# Designing a minibinder against a Sphingobacterium WG repeat protein

The target was a WG repeat-containing protein from Sphingobacterium, or possibly one domain of it.

Target sequence: MGILDDNFHIICQPEYDHIGPFYDGRAWVIKGQKGGFVNSAFRLVIPIEYDCVEAYALGFTRVEKDGEAFYIDVHGKRIQPSDTEIAERRNAIERRNTGFFEFSS

The site combined the target's C-terminal stretch, Arg95 to Ser105, which includes a strand, with the segment from Gln13 to Tyr23 and a loop around Phe42. The binder, a 94-residue miniprotein, faced it mainly with helix 1 and strands 4 to 6.

Starting binder: SNFHNIKMLLEVNGKIMEAYGDVKDPELRRAVVRALEELLKLHPELKFTRIDVLADPEIMAIEIIIIAGDKEVTLHAIKSGEKFLASYPIEDLN

The predicted pose of the binder on its target:
């Protein structure tokens, strides 16, 4: 049951445990023990259904679901990158570092 | 979205700073201030020269684009429960 506004709109405040930085217009989010991805407007565009998620790089990322690891593009479509593309993504990620913090307002 | 001609005055660590944006929600305005204070705690050498803010009160999220000299970093934060969760690429500050 959600909160209704003036237009009987259900407004559900998202409750994420953690959020990553944005790359390729996607940021991973964690809720419970599952992950998904939001776009830059913080809309959930890849459902929270993965056991493991990583930041995107070069237009794709690696996820894990039900014991299987695979790659998805920015639309959540399963793809098979070449070995060269995987290595290039790994190199791009190795140059990154991500800051995280929490606060109350 | 565009941060055009609307400026806000923010009190960050006791100092008044200008930011470009139109953050009407009081909690999100405080969240901007708190996020900047936390960032300065982690990176005390930064001297902000321009701050642009986008806020979405429907989901209680903010995007802060910070210019500090020749460095630019984008911080994102979203409210989850009673806290905001924030992230930013640290490599953009090196």
């Amino acid at each position: 049951m959600g909160i209704l506004d003036d237009n009987f709109h259900i407004i559900c405040q998202p409750e994420y445990d953690h959020i990553g930085p944005f790359y390729d217009g996607r940021a991973w989010v964690i809720k419970g023990q599952k992950g998904g991805f939001v776009n830059s407007a913080f809309r959930l565009v890849i459902p929270i259904e993965y056991d493991c998620v990583e930041a995107y790089a070069l237009g794709f990322t690696r996820v894990e679901k039900d014991g299987e690891a695979f790659y998805i593009d920015v639309h959540g479509k399963r793809i098979q990158p070449s070995d060269t593309e995987i290595a290039e993504r790994r190199n791009a990620i190795e140059r990154r570092n991500t800051g995280f913090f929490e606060f109350s307002s | 979205s565009n941060f055009h001609n609307i400026k806000m005055l923010l009190e960050v660590n006791g100092k008044i700073m200008e930011a470009y944006g139109d953050v009407k929600d009081p909690e999100l305005r405080r969240a901007v201030v708190r996020a900047l204070e936390e960032l300065l705690k982690l990176h005390p050498e930064l001297k902000f020269t321009r701050i642009d803010v986008l806020a979405d009160p429907e989901i209680m999220a903010i995007e802060i684009i910070i210019i500090a000299g020749d460095k630019e970093v984008t911080l994102h934060a979203i409210k989850s429960g009673e806290k905001f969760l924030a992230s930013y690429p640290i490599e953009d500050l090196n």

All structures and binding outcomes here came from computational prediction, not measurement. Each trial mutated the working design, meaning the best design so far, and was compared with it. Mutations always refer to the binder.

## The end of strand 6 and its loop

Trial 1 made I90A, in the loop after strand 6, and computed binding went up. Ala90 kept the backbone hydrogen bond with target Asn97 and the contact with Thr98, but no longer reached Gly99. Binder Pro89 settled against target Pro21 and Tyr23, while binder Glu91 lost a hydrogen bond to the Asn97 backbone. The smaller side chain may have let this segment sit more comfortably. I90A was carried forward.

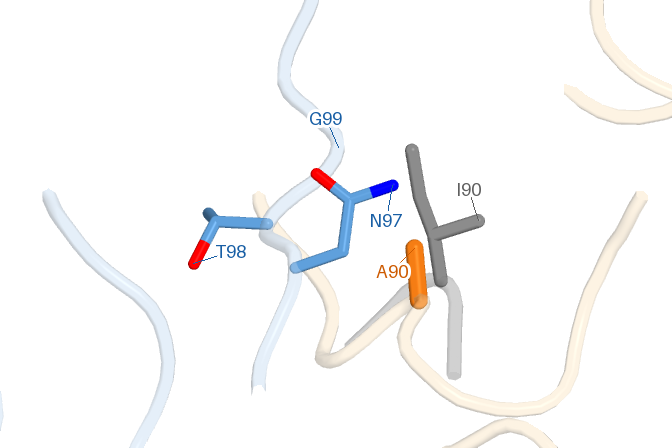
I90A beside target Asn97, Thr98 and Gly99, with the old side chain in gray, the new one in orange and target residues in blue. Here and below, any dashes link polar atoms that lie close in one sampled model; the description keeps to bonds found in a majority of the models.

Trial 2, Y88I in strand 6, scored far below the working design. Binder Tyr88 had paired its backbone with target Gly99 and rested against Gly99 and Phe101. The mutant could not be placed reliably on the target, so its contacts were unknown. A short, branched side chain was probably a poor substitute for a flat ring here.

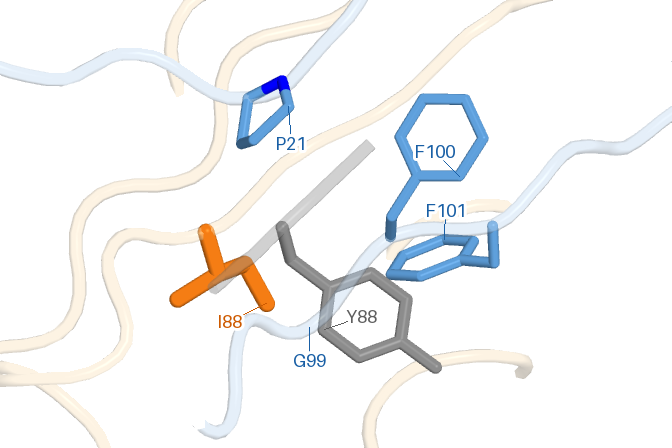
Y88I with target Pro21, Gly99, Phe100 and Phe101.

Trial 3 tried Y88R, and predicted binding was much weaker. Again, no dependable complex emerged. Arginine has the reach that isoleucine lacks, which suggested that the surface at target Gly99 and Phe101 favored an uncharged aromatic ring over length alone.

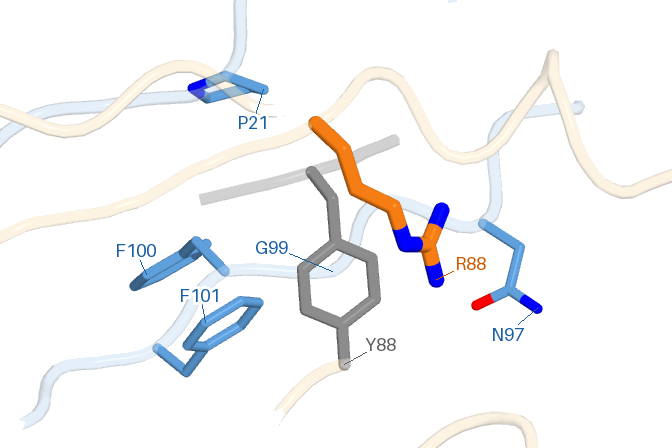
Y88R with target Pro21, Asn97 and Gly99 to Phe101.

## Strands 5 and 6

In trial 4, H76R in strand 5 came out behind in the prediction. Arg76 touched target Phe22 and Phe42 just as the histidine had, so the contacts did not explain the drop. A flexible, charged chain may have fitted these rings less well.

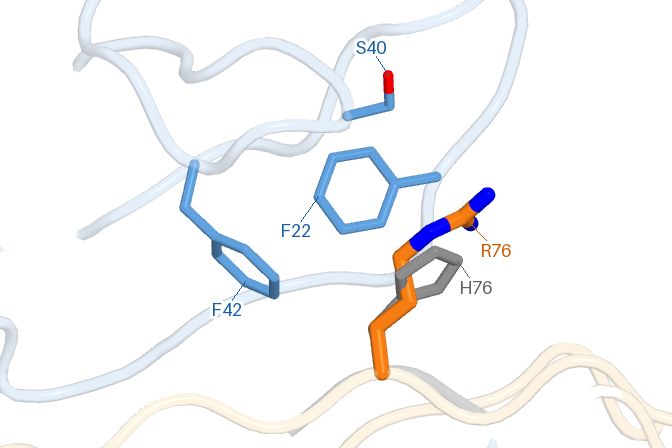
H76R near target Phe22, Ser40 and Phe42.

With S87V in trial 5, computed binding went down sharply. Binder Ser87, in strand 6, had lain against target Gly20 and Pro21 and hydrogen-bonded to the Gly20 backbone. The valine variant had no trustworthy placement. Valine generally suits strands, but it lacks the hydroxyl and branches close to the backbone, where it may have crowded the target.

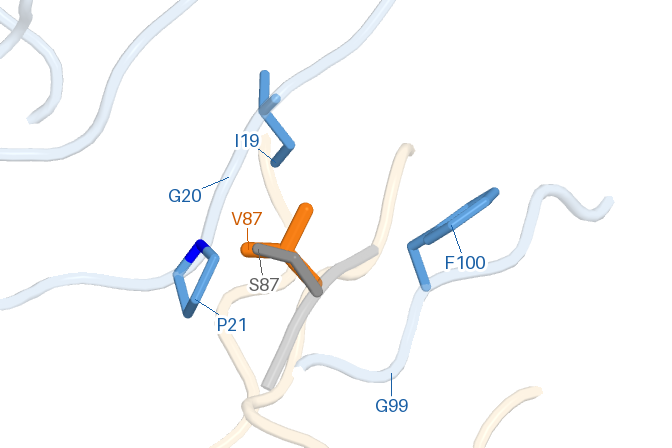
S87V laid onto the earlier design's pose, with target Ile19, Gly20, Pro21, Gly99 and Phe100.

Trial 6 combined A77G+Y88R and scored far below the working design. Binder Ala77, in strand 5, had touched target Phe103, and Tyr88 had covered target Gly99 and Phe101; the mutant's binding position was uncertain. Y88R had already caused a large drop alone, so the effect of removing Ala77's methyl group could not be judged.

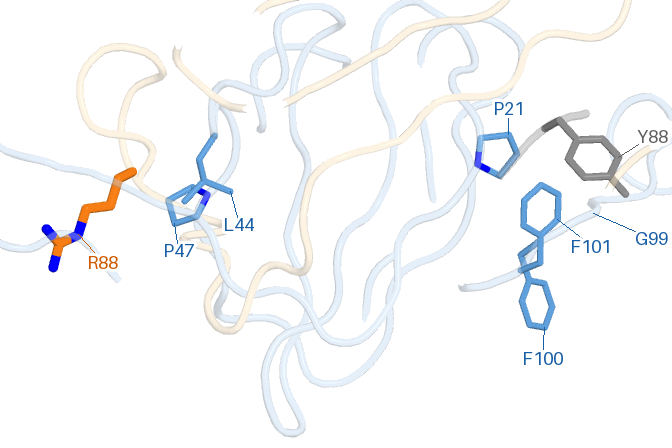
Y88R laid onto the earlier design's pose, with target residues including Pro21, Gly99, Phe100 and Phe101.

Predicted binding was much weaker after F84S in trial 7. Binder Phe84, in strand 6, had paired its backbone with target Phe103 and leaned on Phe103 and Ser105. The prediction did not settle on a complex for the mutant. Serine can make the same backbone bond in principle, so the missing ring was the likelier cause.

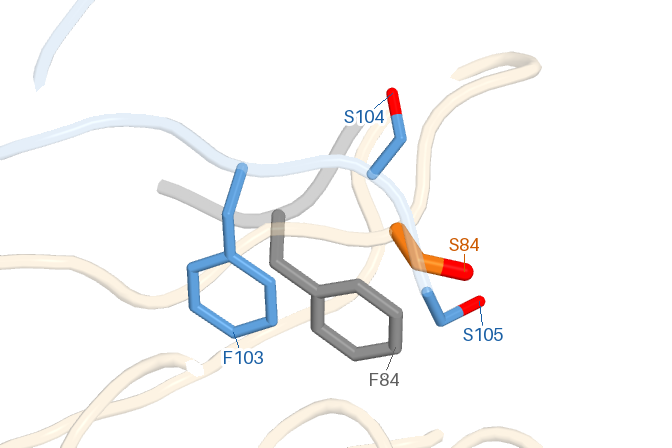
F84S laid onto the earlier design's pose, beside target Phe103, Ser104 and Ser105.

Trial 8 introduced H76N, and computed binding went down. Asn76 still met target Phe22 and Phe42, leaving no lost contact to blame. Asparagine mimics some of histidine's polar character, but perhaps offered those rings a less well-matched surface.

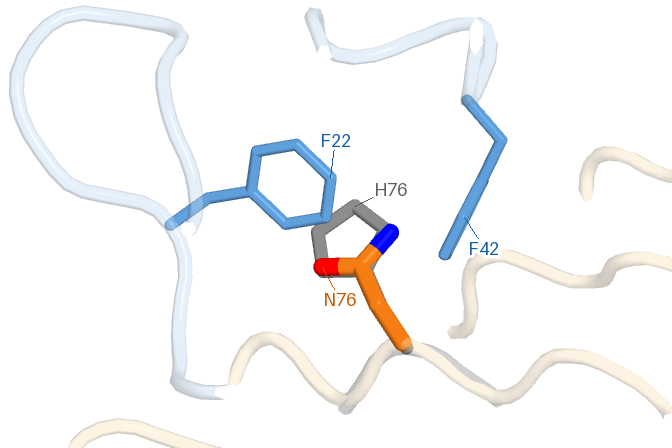
H76N with target Phe22 and Phe42.

Trial 9, L85F+S87K in strand 6, came out behind in the prediction. Binder Leu85 had touched target Tyr16, His18, Ile19 and Glu102, whereas Phe85 met Phe100 and Glu102. Lys87 lay against target Thr98 and Phe100 instead of Gly20 and Pro21. The binder also lost Ser80's hydrogen bond to the target Tyr16 backbone, Ile78's contact with target Phe42 and Pro89's with target Pro21. The bulkier pair seemed to shift the binder away from the target's N-terminal segment, though neither mutation was isolated.

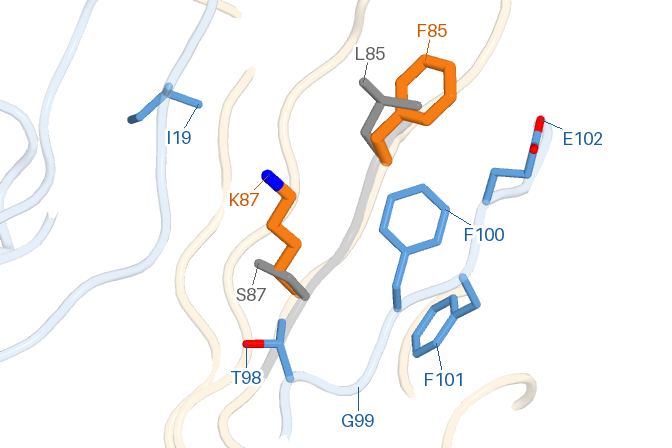
L85F+S87K, with the old binder laid onto the new pose, near target Ile19 and Thr98 to Glu102.

L85P, in trial 10, scored far below the working design. No reliable model showed what became of the leucine's contacts with target Tyr16, His18, Ile19 and Glu102. Proline restricts the backbone and lacks an amide hydrogen, so it probably distorted the strand that paired with the target.

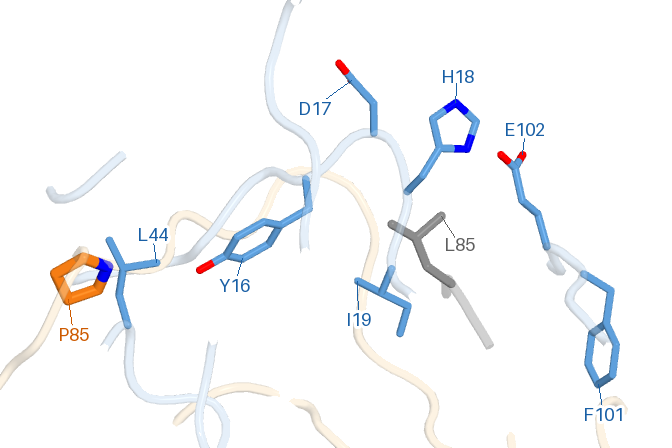
L85P laid onto the earlier design's pose, with target residues including Tyr16 to Ile19, Phe101 and Glu102.

## Helix 1 and the target's C-terminal strand

Trial 11 paired L42M+L85E, and computed binding went down steeply. In helix 1, Met42 preserved the leucine's contact with target Phe101. Glu85 left target Tyr16, His18 and Ile19 for Phe100 and brought its negative charge close to Glu102. Binder Lys83 lost its salt bridge to that glutamate, and binder Ser87 its hydrogen bond to target Gly20, while Ser80's bond moved from the backbone of target Tyr16 to that of Asp17. Repulsion and lost nonpolar contact at position 85 were plausible causes, although L42M could have contributed.

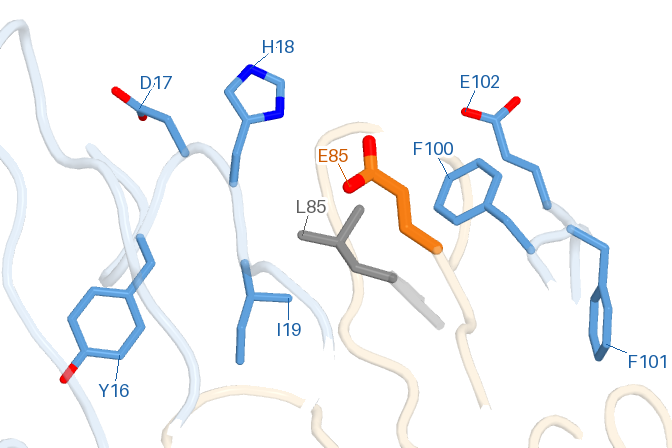
L85E with target Tyr16 to Ile19 and Phe100 to Glu102.

Trial 12 made L39I in helix 1 and left predicted binding about the same. Leu39 had only grazed target Phe101; Ile39 made fuller contact, and binder Glu91 came to rest against target Tyr23. The added contact from this similar nonpolar side chain brought no clear benefit, and Leu39 stayed.

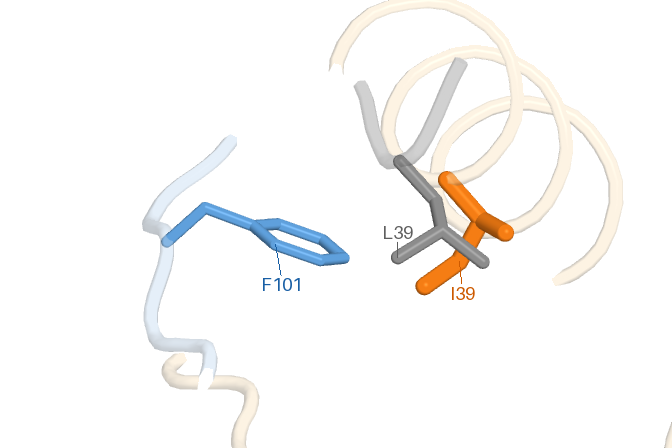
L39I beside target Phe101.

In trial 13, F84W came out ahead in the prediction. Trp84 retained the backbone pairing and contact with target Phe103 and added a hydrogen bond to Ser105. That serine lost its bond to binder Glu27 but gained contact with binder Arg34. Farther away, binder Glu91 regained its bond to the target Asn97 backbone, and Ala90 parted from target Thr98. Tryptophan probably suited the position by keeping the aromatic surface that F84S had removed while supplying a hydrogen-bond donor. F84W joined I90A in the working design.

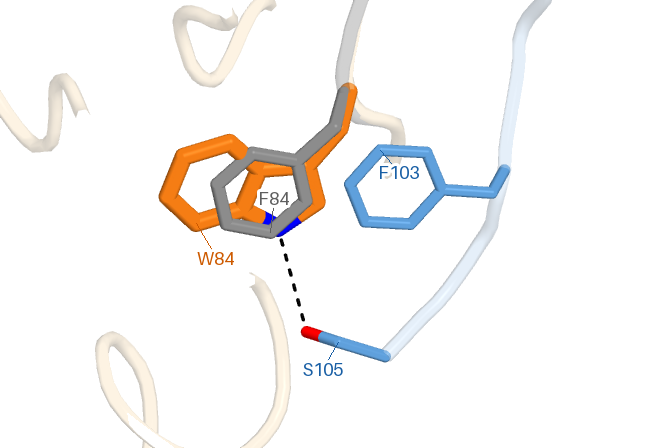
F84W beside target Phe103 and Ser105.

## Around target Pro21, Phe22 and Phe42

Trial 14, P89E in strand 6, scored about level with the working design. Glu89 stayed against target Tyr23 and exchanged the proline's contact with Pro21 for a hydrogen bond to the Phe22 backbone. Binder Tyr88 gained contact with target Thr98, but binder Ala35, Ile78 and Leu85 lost touch with target Phe101, Ile19 and Phe100, respectively. Gains and losses may have canceled, and the mutation was not kept.

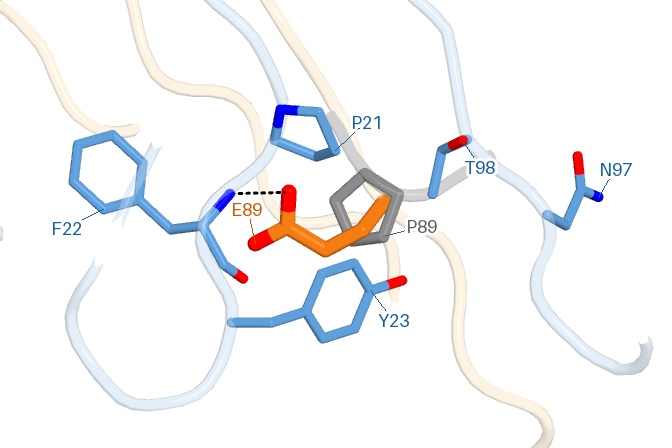
P89E with target Pro21, Phe22, Tyr23, Asn97 and Thr98.

Trial 15 brought in A61F+S87A, and predicted binding was stronger. In strand 4, Phe61 presented a ring to target Phe42 where alanine had offered a methyl group, and binder His76 no longer touched Phe42. Ala87 remained against target Ile19, Gly20 and Pro21 without the serine's hydrogen bond, so that bond was dispensable in this combination. Aromatic contact, a snug fit for alanine or both could have produced the gain. Both mutations were carried forward.

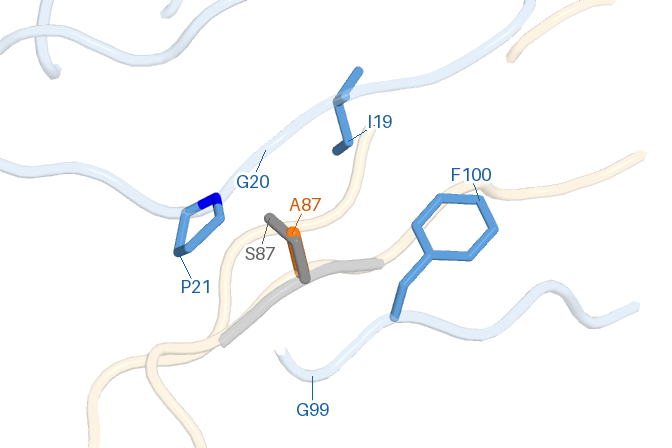
S87A with target Ile19, Gly20, Pro21, Gly99 and Phe100.

With H76F in trial 16, computed binding went down. Phe76 met target Phe22 as the histidine had. Elsewhere, binder Ala90 regained target Thr98 and binder Leu85 lost target Phe100, changes that gave no clear explanation. Since arginine, asparagine and phenylalanine all fell behind, histidine's particular mix of size, shape and polarity may have mattered.

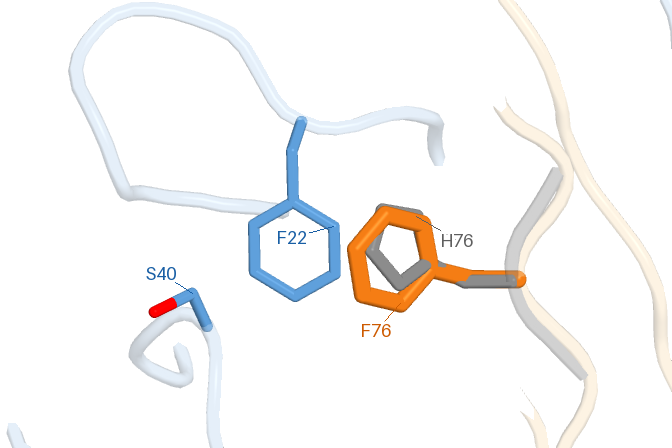
H76F near target Phe22 and Ser40.

## The whole interface

The best design overall carried A61F+F84W+S87A+I90A. It scored far above the starting binder in the prediction, and its interface was modelled with confidence.

Final binder: SNFHNIKMLLEVNGKIMEAYGDVKDPELRRAVVRALEELLKLHPELKFTRIDVLADPEIMFIEIIIIAGDKEVTLHAIKSGEKWLAAYPAEDLN

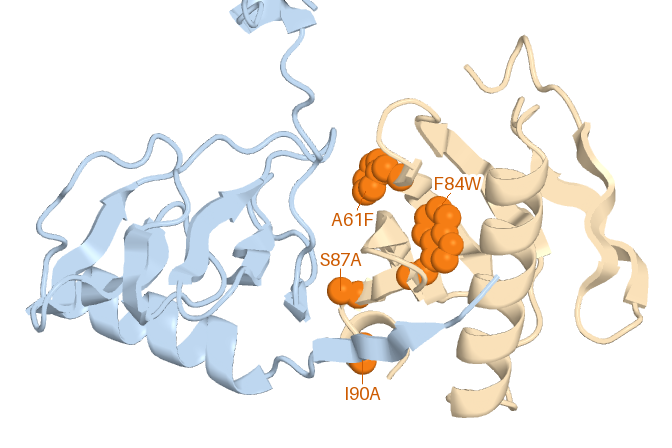
The whole final complex, with the target in pale blue, the binder in pale orange and side chains that differ from the start as orange spheres.

The predictions favored a binder strand running along the target's C-terminal stretch, with backbone hydrogen bonds from binder positions 84, 86, 88 and 90 to target Phe103, Phe101, Gly99 and Asn97. The preferred side chains were aromatic at 84 and 88 (tryptophan and tyrosine), leucine at 85 to span both target segments, and small at 87 and 90. Binder Lys83 supplied a salt bridge to target Glu102, while helix 1 covered target Phe101 and Phe103. Histidine was favored at binder position 76, beside target Phe22. Phenylalanine at 61, facing target Phe42, was supported only in combination with Ala87.

The predictions argued against removing the ring at 84 or 88, replacing His76, and placing proline at 85 or valine at 87. On the less direct evidence of paired mutations, they also disfavored enlarging 85 and 87 together and putting a negative charge at 85, next to target Glu102.